# Designing a minibinder for a riboflavin kinase domain

The target is a riboflavin kinase domain-containing protein from Oceanibaculum.

Target sequence: MGPAHRGRVAAGRGFASDRMALEPVHQGLQALAGGIGMVPGTLNLLLDLPFVGFLPFYVTEADLGVTVWTDHAPARKGLSIGRALIAGRYRGLILRGDEPDYPANQVEIACEVRLREHLGLADGDRLDFRLVDSFR

Starting binder: GLSNEELAEIKKEEVEETLKFLEVADEWADKQMAEAKEELEENKDKMTPEEIAERKRLFRLPKKEFKKQKKAAREFIAQQ

Predicted structure:
């Protein structure tokens, strides 16, 4: 299990990202999670420090079969993805874009529960995760 | 909210943990790659050739990004 990564829930509606809820994207993320059902959408987290973590999986829009980010992040070639335990308990995926201007302290989180509702999170609330190599 | 003093203490602890991780970061990344490759081998019988090729492609990119992350983190910490 990796080090703790700590941050604050970003302003706005992380779970309401319509493009991350597209069925091919959801199916792709579920496959990376070893078949664990991920709630559609992602939560944005702004970390206290620049992110340092090994995200071993990489996907492009071609891999997903749909346009997800090209029209609003044209410098992004793909997403780096890793497995994590969120708040020490919930299985999730950590995602980061690979464009040069992706904020060094930002990650997006997909999770087996809807984190805002399940944990009562508002923008600015603290959340942590640790990268893991498997969910077993 | 947290006071400025409480936030500074939390950040100091995070910096210390990050510096400790950076000491073993390459070994950590090598371990994660080896475990991902082992997972691929364990599951090849359940995968199409296209799925196997995709998993192999995914292994080639993460170390480059990780190197950039380590550099950025070291520079940030040095400026604190």
């Amino acid at each position: 299990m990796g080090p703790a990564h700590r941050g604050r829930v970003a302003a706005g509606r992380g779970f309401a990202s319509d493009r991350m809820a597209l069925e091919p994207v959801h199916q792709g993320l579920q496959a990376l999670a070893g078949g664990i059902g991920m709630v559609p959408g992602t939560l944005n987290l702004l970390l206290d420090l620049p992110f340092v973590g090994f995200l071993p999986f990489y996907v492009t829009e071609a891999d997903l079969g749909v346009t997800v980010w090209t029209d609003h992040a044209p410098a992004r070639k793909g997403l780096s993805i890793g497995r994590a335990l969120i708040a020490g308990r919930y299985r999730g995926l950590i995602l980061r874009g690979d464009e040069p201007d992706y904020p060094a302290n930002q990650v997006e989180i997909a999770c087996e529960v809807r984190l805002r509702e399940h944990l009562g999170l508002a923008d600015g609330d603290r959340l942590d995760f640790r990268l893991v190599d498997s969910f077993r | 909210g947290l006071s400025n003093e409480e936030l500074a203490e939390i950040k100091k602890e995070e910096v210390e943990e990050t510096l400790k991780f950076l000491e073993v970061a390459d070994e950590w990344a090598d371990k994660q790659m080896a475990e991902a490759k082992e997972e691929l081998e364990e599951n090849k019988d359940k995968m199409t050739p296209e799925e196997i090729a995709e998993r192999k492609r995914l292994f080639r990119l993460p170390k480059k990004e990780f190197k950039k992350q380590k550099k950025a983190a070291r520079e940030f910490i040095a400026q604190q």

Every structure and binding outcome described here is computed rather than measured.

## Round 1

What do E17T, F66R and F76I do together?

Prediction: The calculation disfavors them, and the binder shifts. Thr17 cannot keep the glutamate's salt bridge to target Arg6 or its hydrogen bond to the Ala4 backbone. Arg66 gives up target Val52 and Gly53, and Ile76 gives up Leu49. Any of these losses could matter.

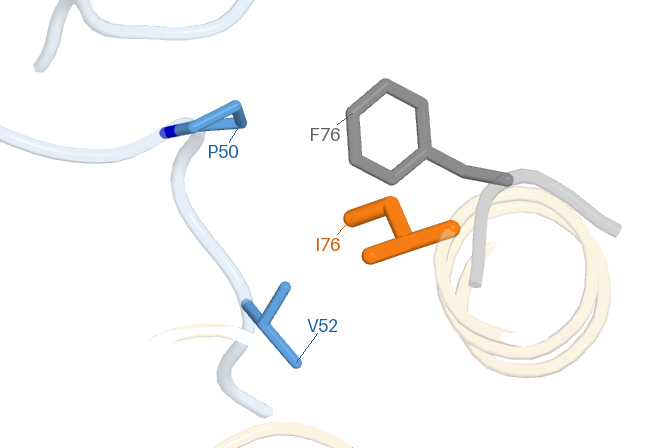
F76I near target Pro50 and Val52, with the old side chain gray and overlaid on the new pose, the new one orange and the target blue. Each close-up shows one of several predicted models, with close polar atoms joined by dashes; a bond that most other predictions lack is treated as absent in the text.

## Round 2

How does R57V fare in the binder's second helix?

Prediction: It is disfavored. Binder Arg57 forms a salt bridge with target Asp63, whereas short, uncharged valine makes no lasting contact. Losing the charge pair probably explains the result.

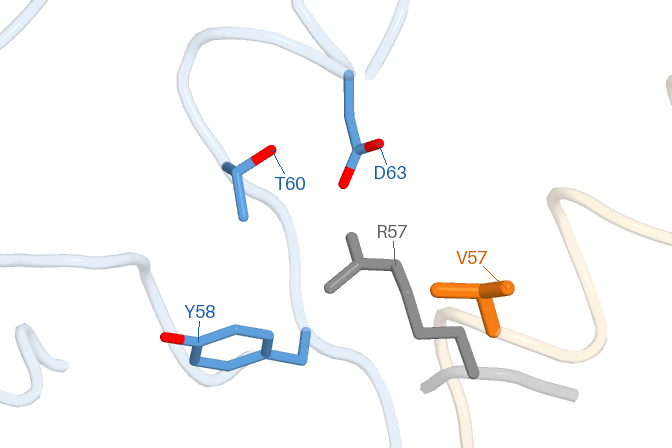
R57V with target Tyr58, Thr60 and Asp63.

## Round 3

What about R55N in the same helix?

Prediction: The calculation prefers the parent sequence. Neither side chain contacts the target consistently, and binder Gln32 even gains a hydrogen bond to target Asp133, so the contacts do not explain this.

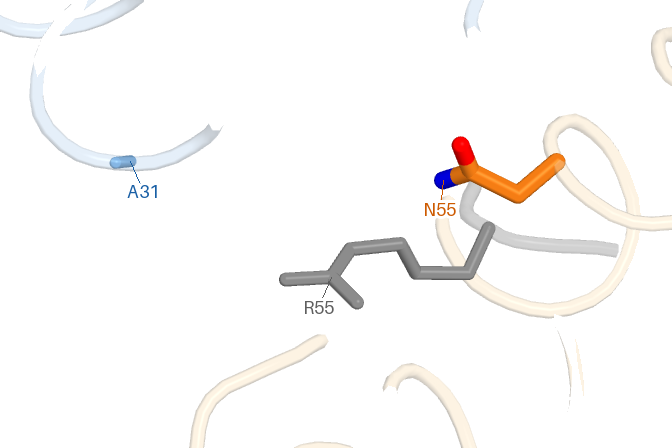
R55N with target Ala31.

## Round 4

And R55Y?

Prediction: This too is disfavored. Tyrosine only grazes target Phe57. Both replacements remove a positive charge, so binder Arg55 may contribute indirectly.

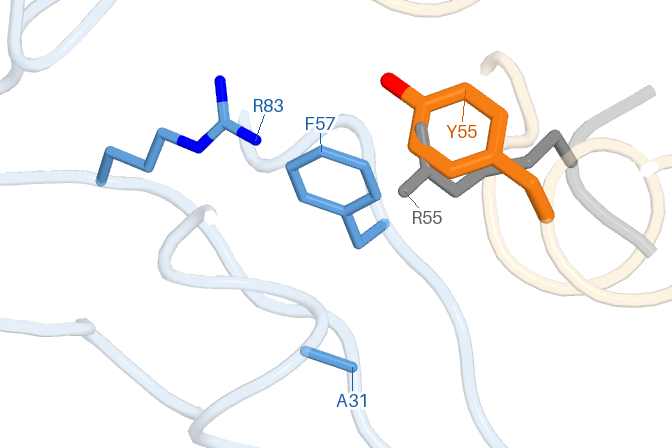
R55Y with target Ala31, Phe57 and Arg83.

## Round 5

What follows from Q69L?

Prediction: It is strongly disfavored. Binder Gln69 rests against target Phe51 and Val52 and hydrogen-bonds to the Gly53 backbone. Leucine's side chain cannot form that bond and meets target Pro50 instead as the binder moves. The amide probably holds the second helix in register with this loop.

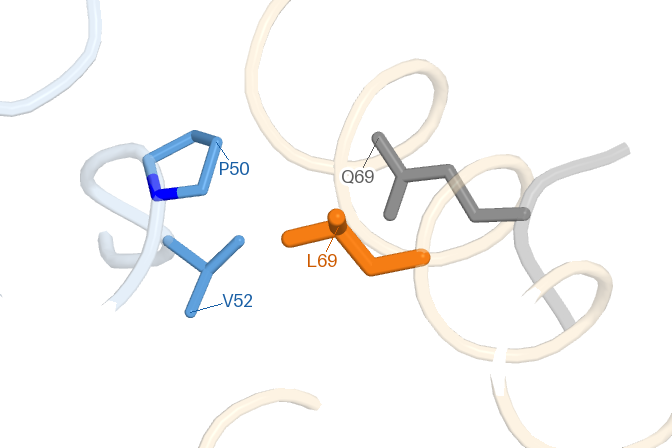
Q69L with target Pro50 and Val52.

## Round 6

How do M33R, A72L and F76N compare with the parent sequence?

Prediction: They are disfavored. Arg33 still lies against target Phe54, but Leu72 loses a faint contact with Pro50, and Asn76 abandons both Leu49 and Pro50. The binder shifts. Uncovering that nonpolar patch is a plausible cost, though not tested alone.

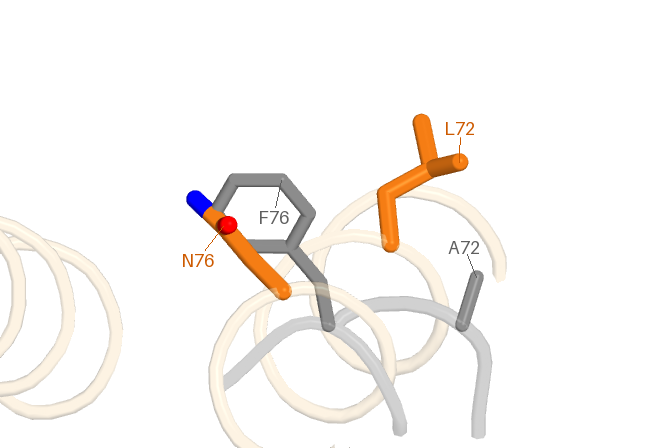
F76N and A72L, with no target residue near enough to draw.

## Round 7

What happens with V15K, Q32M and M33Y?

Prediction: The calculation disfavors the trio. Met32 adds contacts with target Leu131 and Val132, and Tyr33 keeps Phe54. However, charged Lys15 drops valine's contact with target Leu49, and the binder repositions. Wider contact at one site does not ensure a better design.

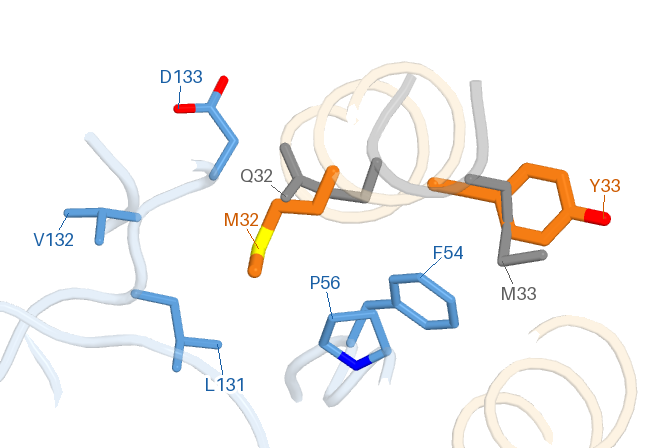
Q32M and M33Y with target Phe54, Pro56, Leu131, Val132 and Asp133.

## Round 8

What is the effect of E39R, E65Q and A73D?

Prediction: They are heavily disfavored, and no reliable binding arrangement emerges. In the parent sequence, Glu39 and Glu65 pair with target Arg83 and Arg96, while Ala73 touches Val52. The mutations remove both acidic partners and put a charge where it would face a nonpolar residue; any could be responsible.

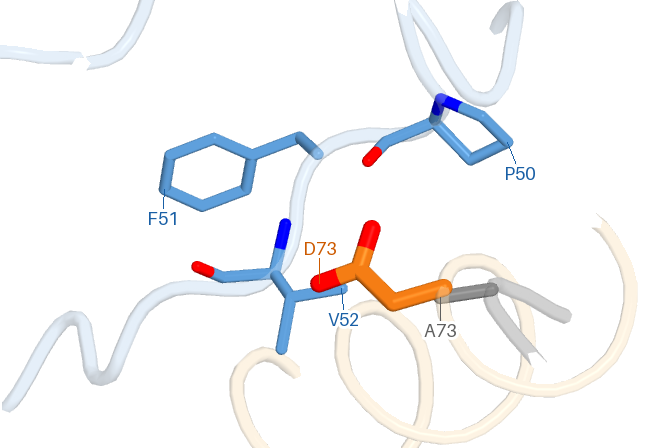
A73D overlaid on the earlier pose, with target Pro50, Phe51 and Val52.

## Round 9

How does the pair E14N and P62F fare?

Prediction: It is strongly disfavored, leaving the binder's placement uncertain. Binder Glu14 normally bridges to target Arg126, which neutral asparagine cannot match. Binder Pro62 sits against target Phe54 and Pro56, where a rigid phenyl ring might fit poorly. The two effects cannot be separated.

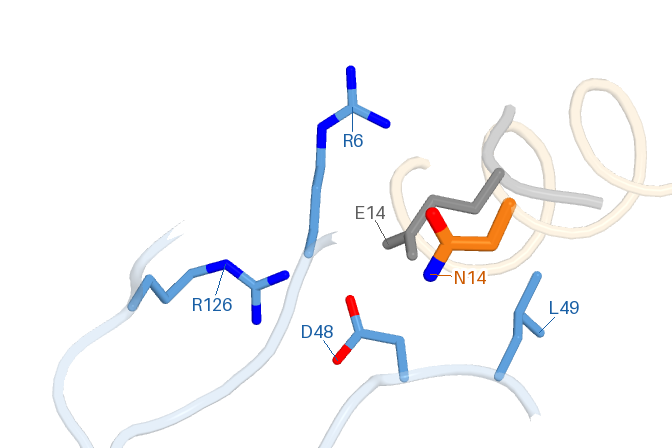
E14N overlaid on the earlier pose, with target Arg6, Asp48, Leu49 and Arg126.

## Round 10

What comes of E54R, L58V and F76V?

Prediction: The set is disfavored. Arg54 merely brushes target Asp63, Val58 trades Phe57 for Val59 and Asp63, and Val76 trades Leu49 for Val52. The binder's shift also breaks its Glu14 salt bridge to target Arg126, so the cost may be spread across the interface.

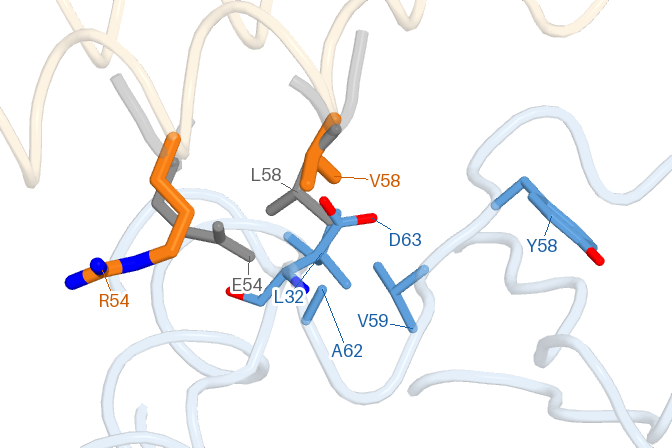
L58V and E54R with target Leu32, Tyr58, Val59, Ala62 and Asp63.

## Round 11

What does F66N do alone?

Prediction: The calculation disfavors it by a wide margin. Binder Phe66 covers target Val52, Gly53 and Phe54, while small, polar asparagine hardly reaches Gly53, and the binder shifts. This loop seems to need a broader surface against it.

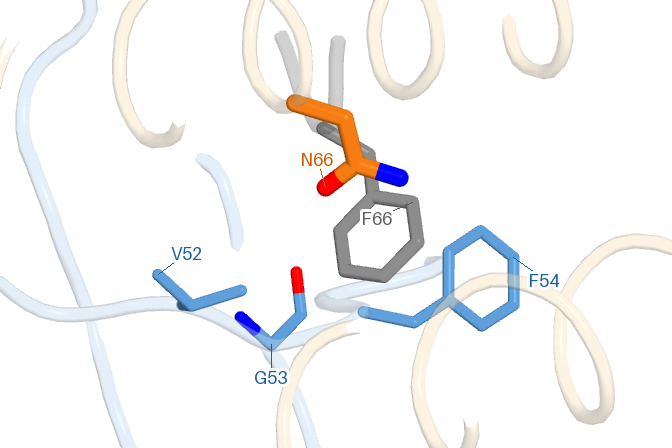
F66N with target Val52, Gly53 and Phe54.

## Round 12

How are L61Y and K70V judged?

Prediction: They are disfavored. Binder Leu61 lies against target Tyr58, but the bulkier tyrosine only skims Pro56. Val70 loses lysine's marginal contact with target Val52. Leaving Tyr58 is the clearer loss, though neither mutation is isolated.

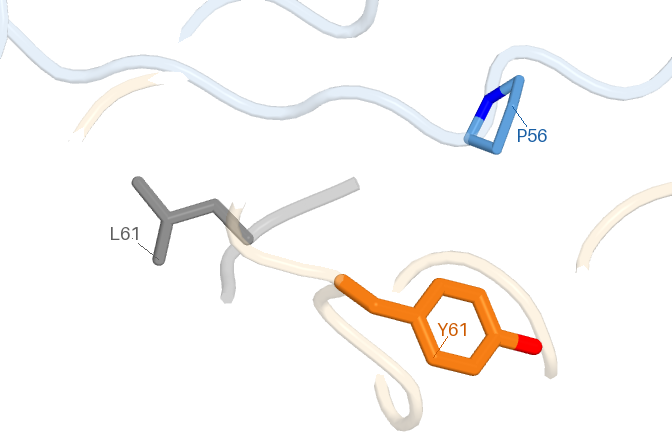
L61Y with target Pro56.

## Round 13

What is the result of E54K?

Prediction: It is favored by the calculation, and the parent sequence now carries Lys54. The binder's glutamate makes no regular target contact, whereas lysine forms a salt bridge with target Asp63. Charge complementarity is the likely reason. Arginine in round 10 made no such bridge, but came with other mutations and a shifted pose.

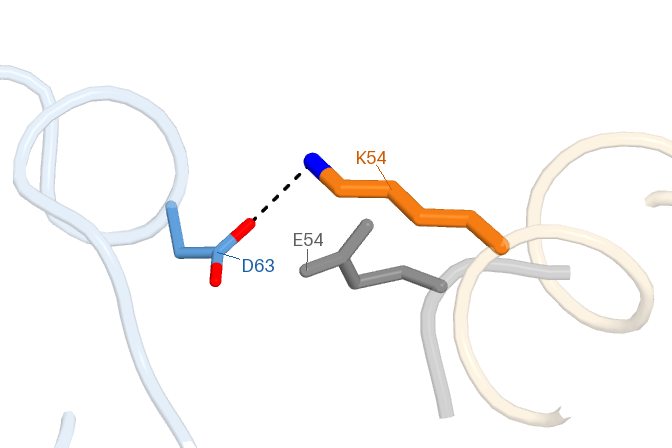
E54K with target Asp63.

## Round 14

What do F59M and F66H do to this parent sequence?

Prediction: The pair is favored, and both are carried forward. Met59 loses a glancing contact with target Pro56. His66 lets go of Gly53 but, unlike asparagine, stays against target Phe54, perhaps because it retains a flat ring. Binder Trp28 exchanges target Met1 and Gly2 for Val132, and binder Glu39 loses its bridge to Arg83. These contacts do not clearly explain the gain.

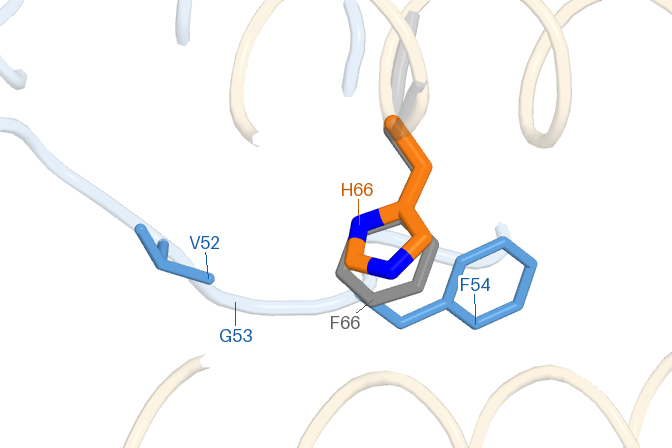
F66H with target Val52, Gly53 and Phe54.

## Round 15

How does P62R fare?

Prediction: The calculation disfavors it. Arginine keeps target Phe54 and Tyr58 and adds a hydrogen bond to Ser80, but leaves Pro56. On the first helix, binder Glu14 and Glu17 lose target Leu49, and Glu17 loses its salt bridge to Arg6. These losses may outweigh the new bond.

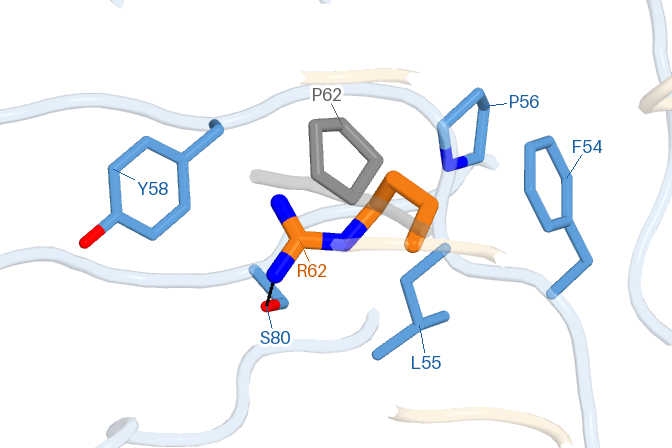
P62R with target Phe54, Leu55, Pro56, Tyr58 and Ser80.

## Round 16

What about M33Q with L58Y?

Prediction: They are strongly disfavored. Tyr58 on the binder turns a marginal contact into broad packing with target Gly28, Leu32, Val59, Asp63 and Leu64. Yet Gln33 leaves target Phe54, and in the shifted pose binder Lys54 and Leu61 lose target Asp63 and Tyr58, respectively. The new patch may come at the expense of established anchors.

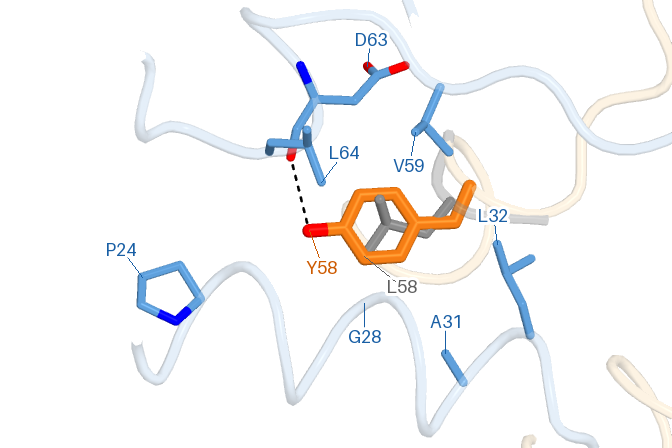
L58Y with target Gly28, Leu32, Val59, Asp63 and Leu64.

## Round 17

What happens when F21L, L61K and P62R are combined?

Prediction: The calculation favors them, and all three are kept. The smaller Leu21 retains target Pro3, His5 and Val52 while releasing Ala4 and Leu49. Lys61 preserves packing against target Tyr58 and adds a hydrogen bond to it. Arg62 bonds to target Ser80, this time without leaving Pro56. Binder Trp28 gains target Met1, Gly2 and Pro3, although the Lys54 salt bridge disappears. Since P62R alone is disfavored, its value appears to depend on the accompanying mutations.

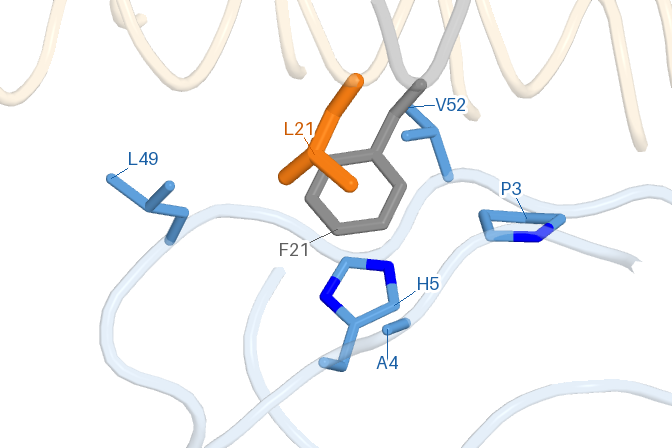
F21L with target Pro3, Ala4, His5, Leu49 and Val52.

## The resulting design

The best design overall carries F21L, E54K, F59M, L61K, P62R and F66H. The calculation strongly favors it over the starting binder and models its interface with confidence.

Final binder: GLSNEELAEIKKEEVEETLKLLEVADEWADKQMAEAKEELEENKDKMTPEEIAKRKRLMRKRKKEHKKQKKAAREFIAQQ

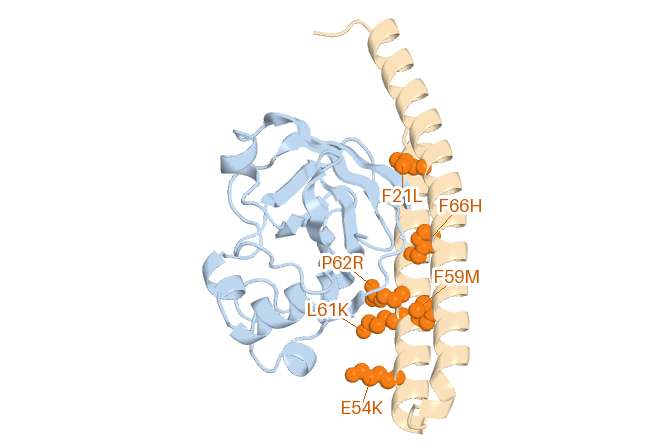
The final complex, with the target pale blue, the binder pale orange and the mutated side chains as orange spheres.

## What does this target want from a binder?

The predictions favor covering the target loop from Leu49 to Pro56 with both helices. Target Phe54 is the hub, surrounded by binder Trp28, Ala29, Gln32, Met33, Arg62 and His66. The large Trp28 ring also spans both ends of the target chain. The clearest single-mutation evidence supports a hydrogen-bonding side chain at binder position 69 and a broad one, such as a ring, at 66. Nonpolar binder residues suit target Pro3 and Val52 at position 21, and Leu49 and Pro50 at position 76.

Around this core, the predictions favor long polar side chains: binder Glu17 for target Arg6, Lys31 for Asp133, and Lys61 and Arg62, introduced with Leu21, for Tyr58 and Ser80. Positive charge at binder positions 54 and 57 is favored near target Asp63, though neither bridge persists in the final model.

The predictions argue against replacing binder Arg55, putting asparagine at 66 or leucine at 69, and adding contacts that displace the binder from the central loop. Shrinking binder Phe76 or placing a charge at 73 also looks risky, though both are tested only in combinations.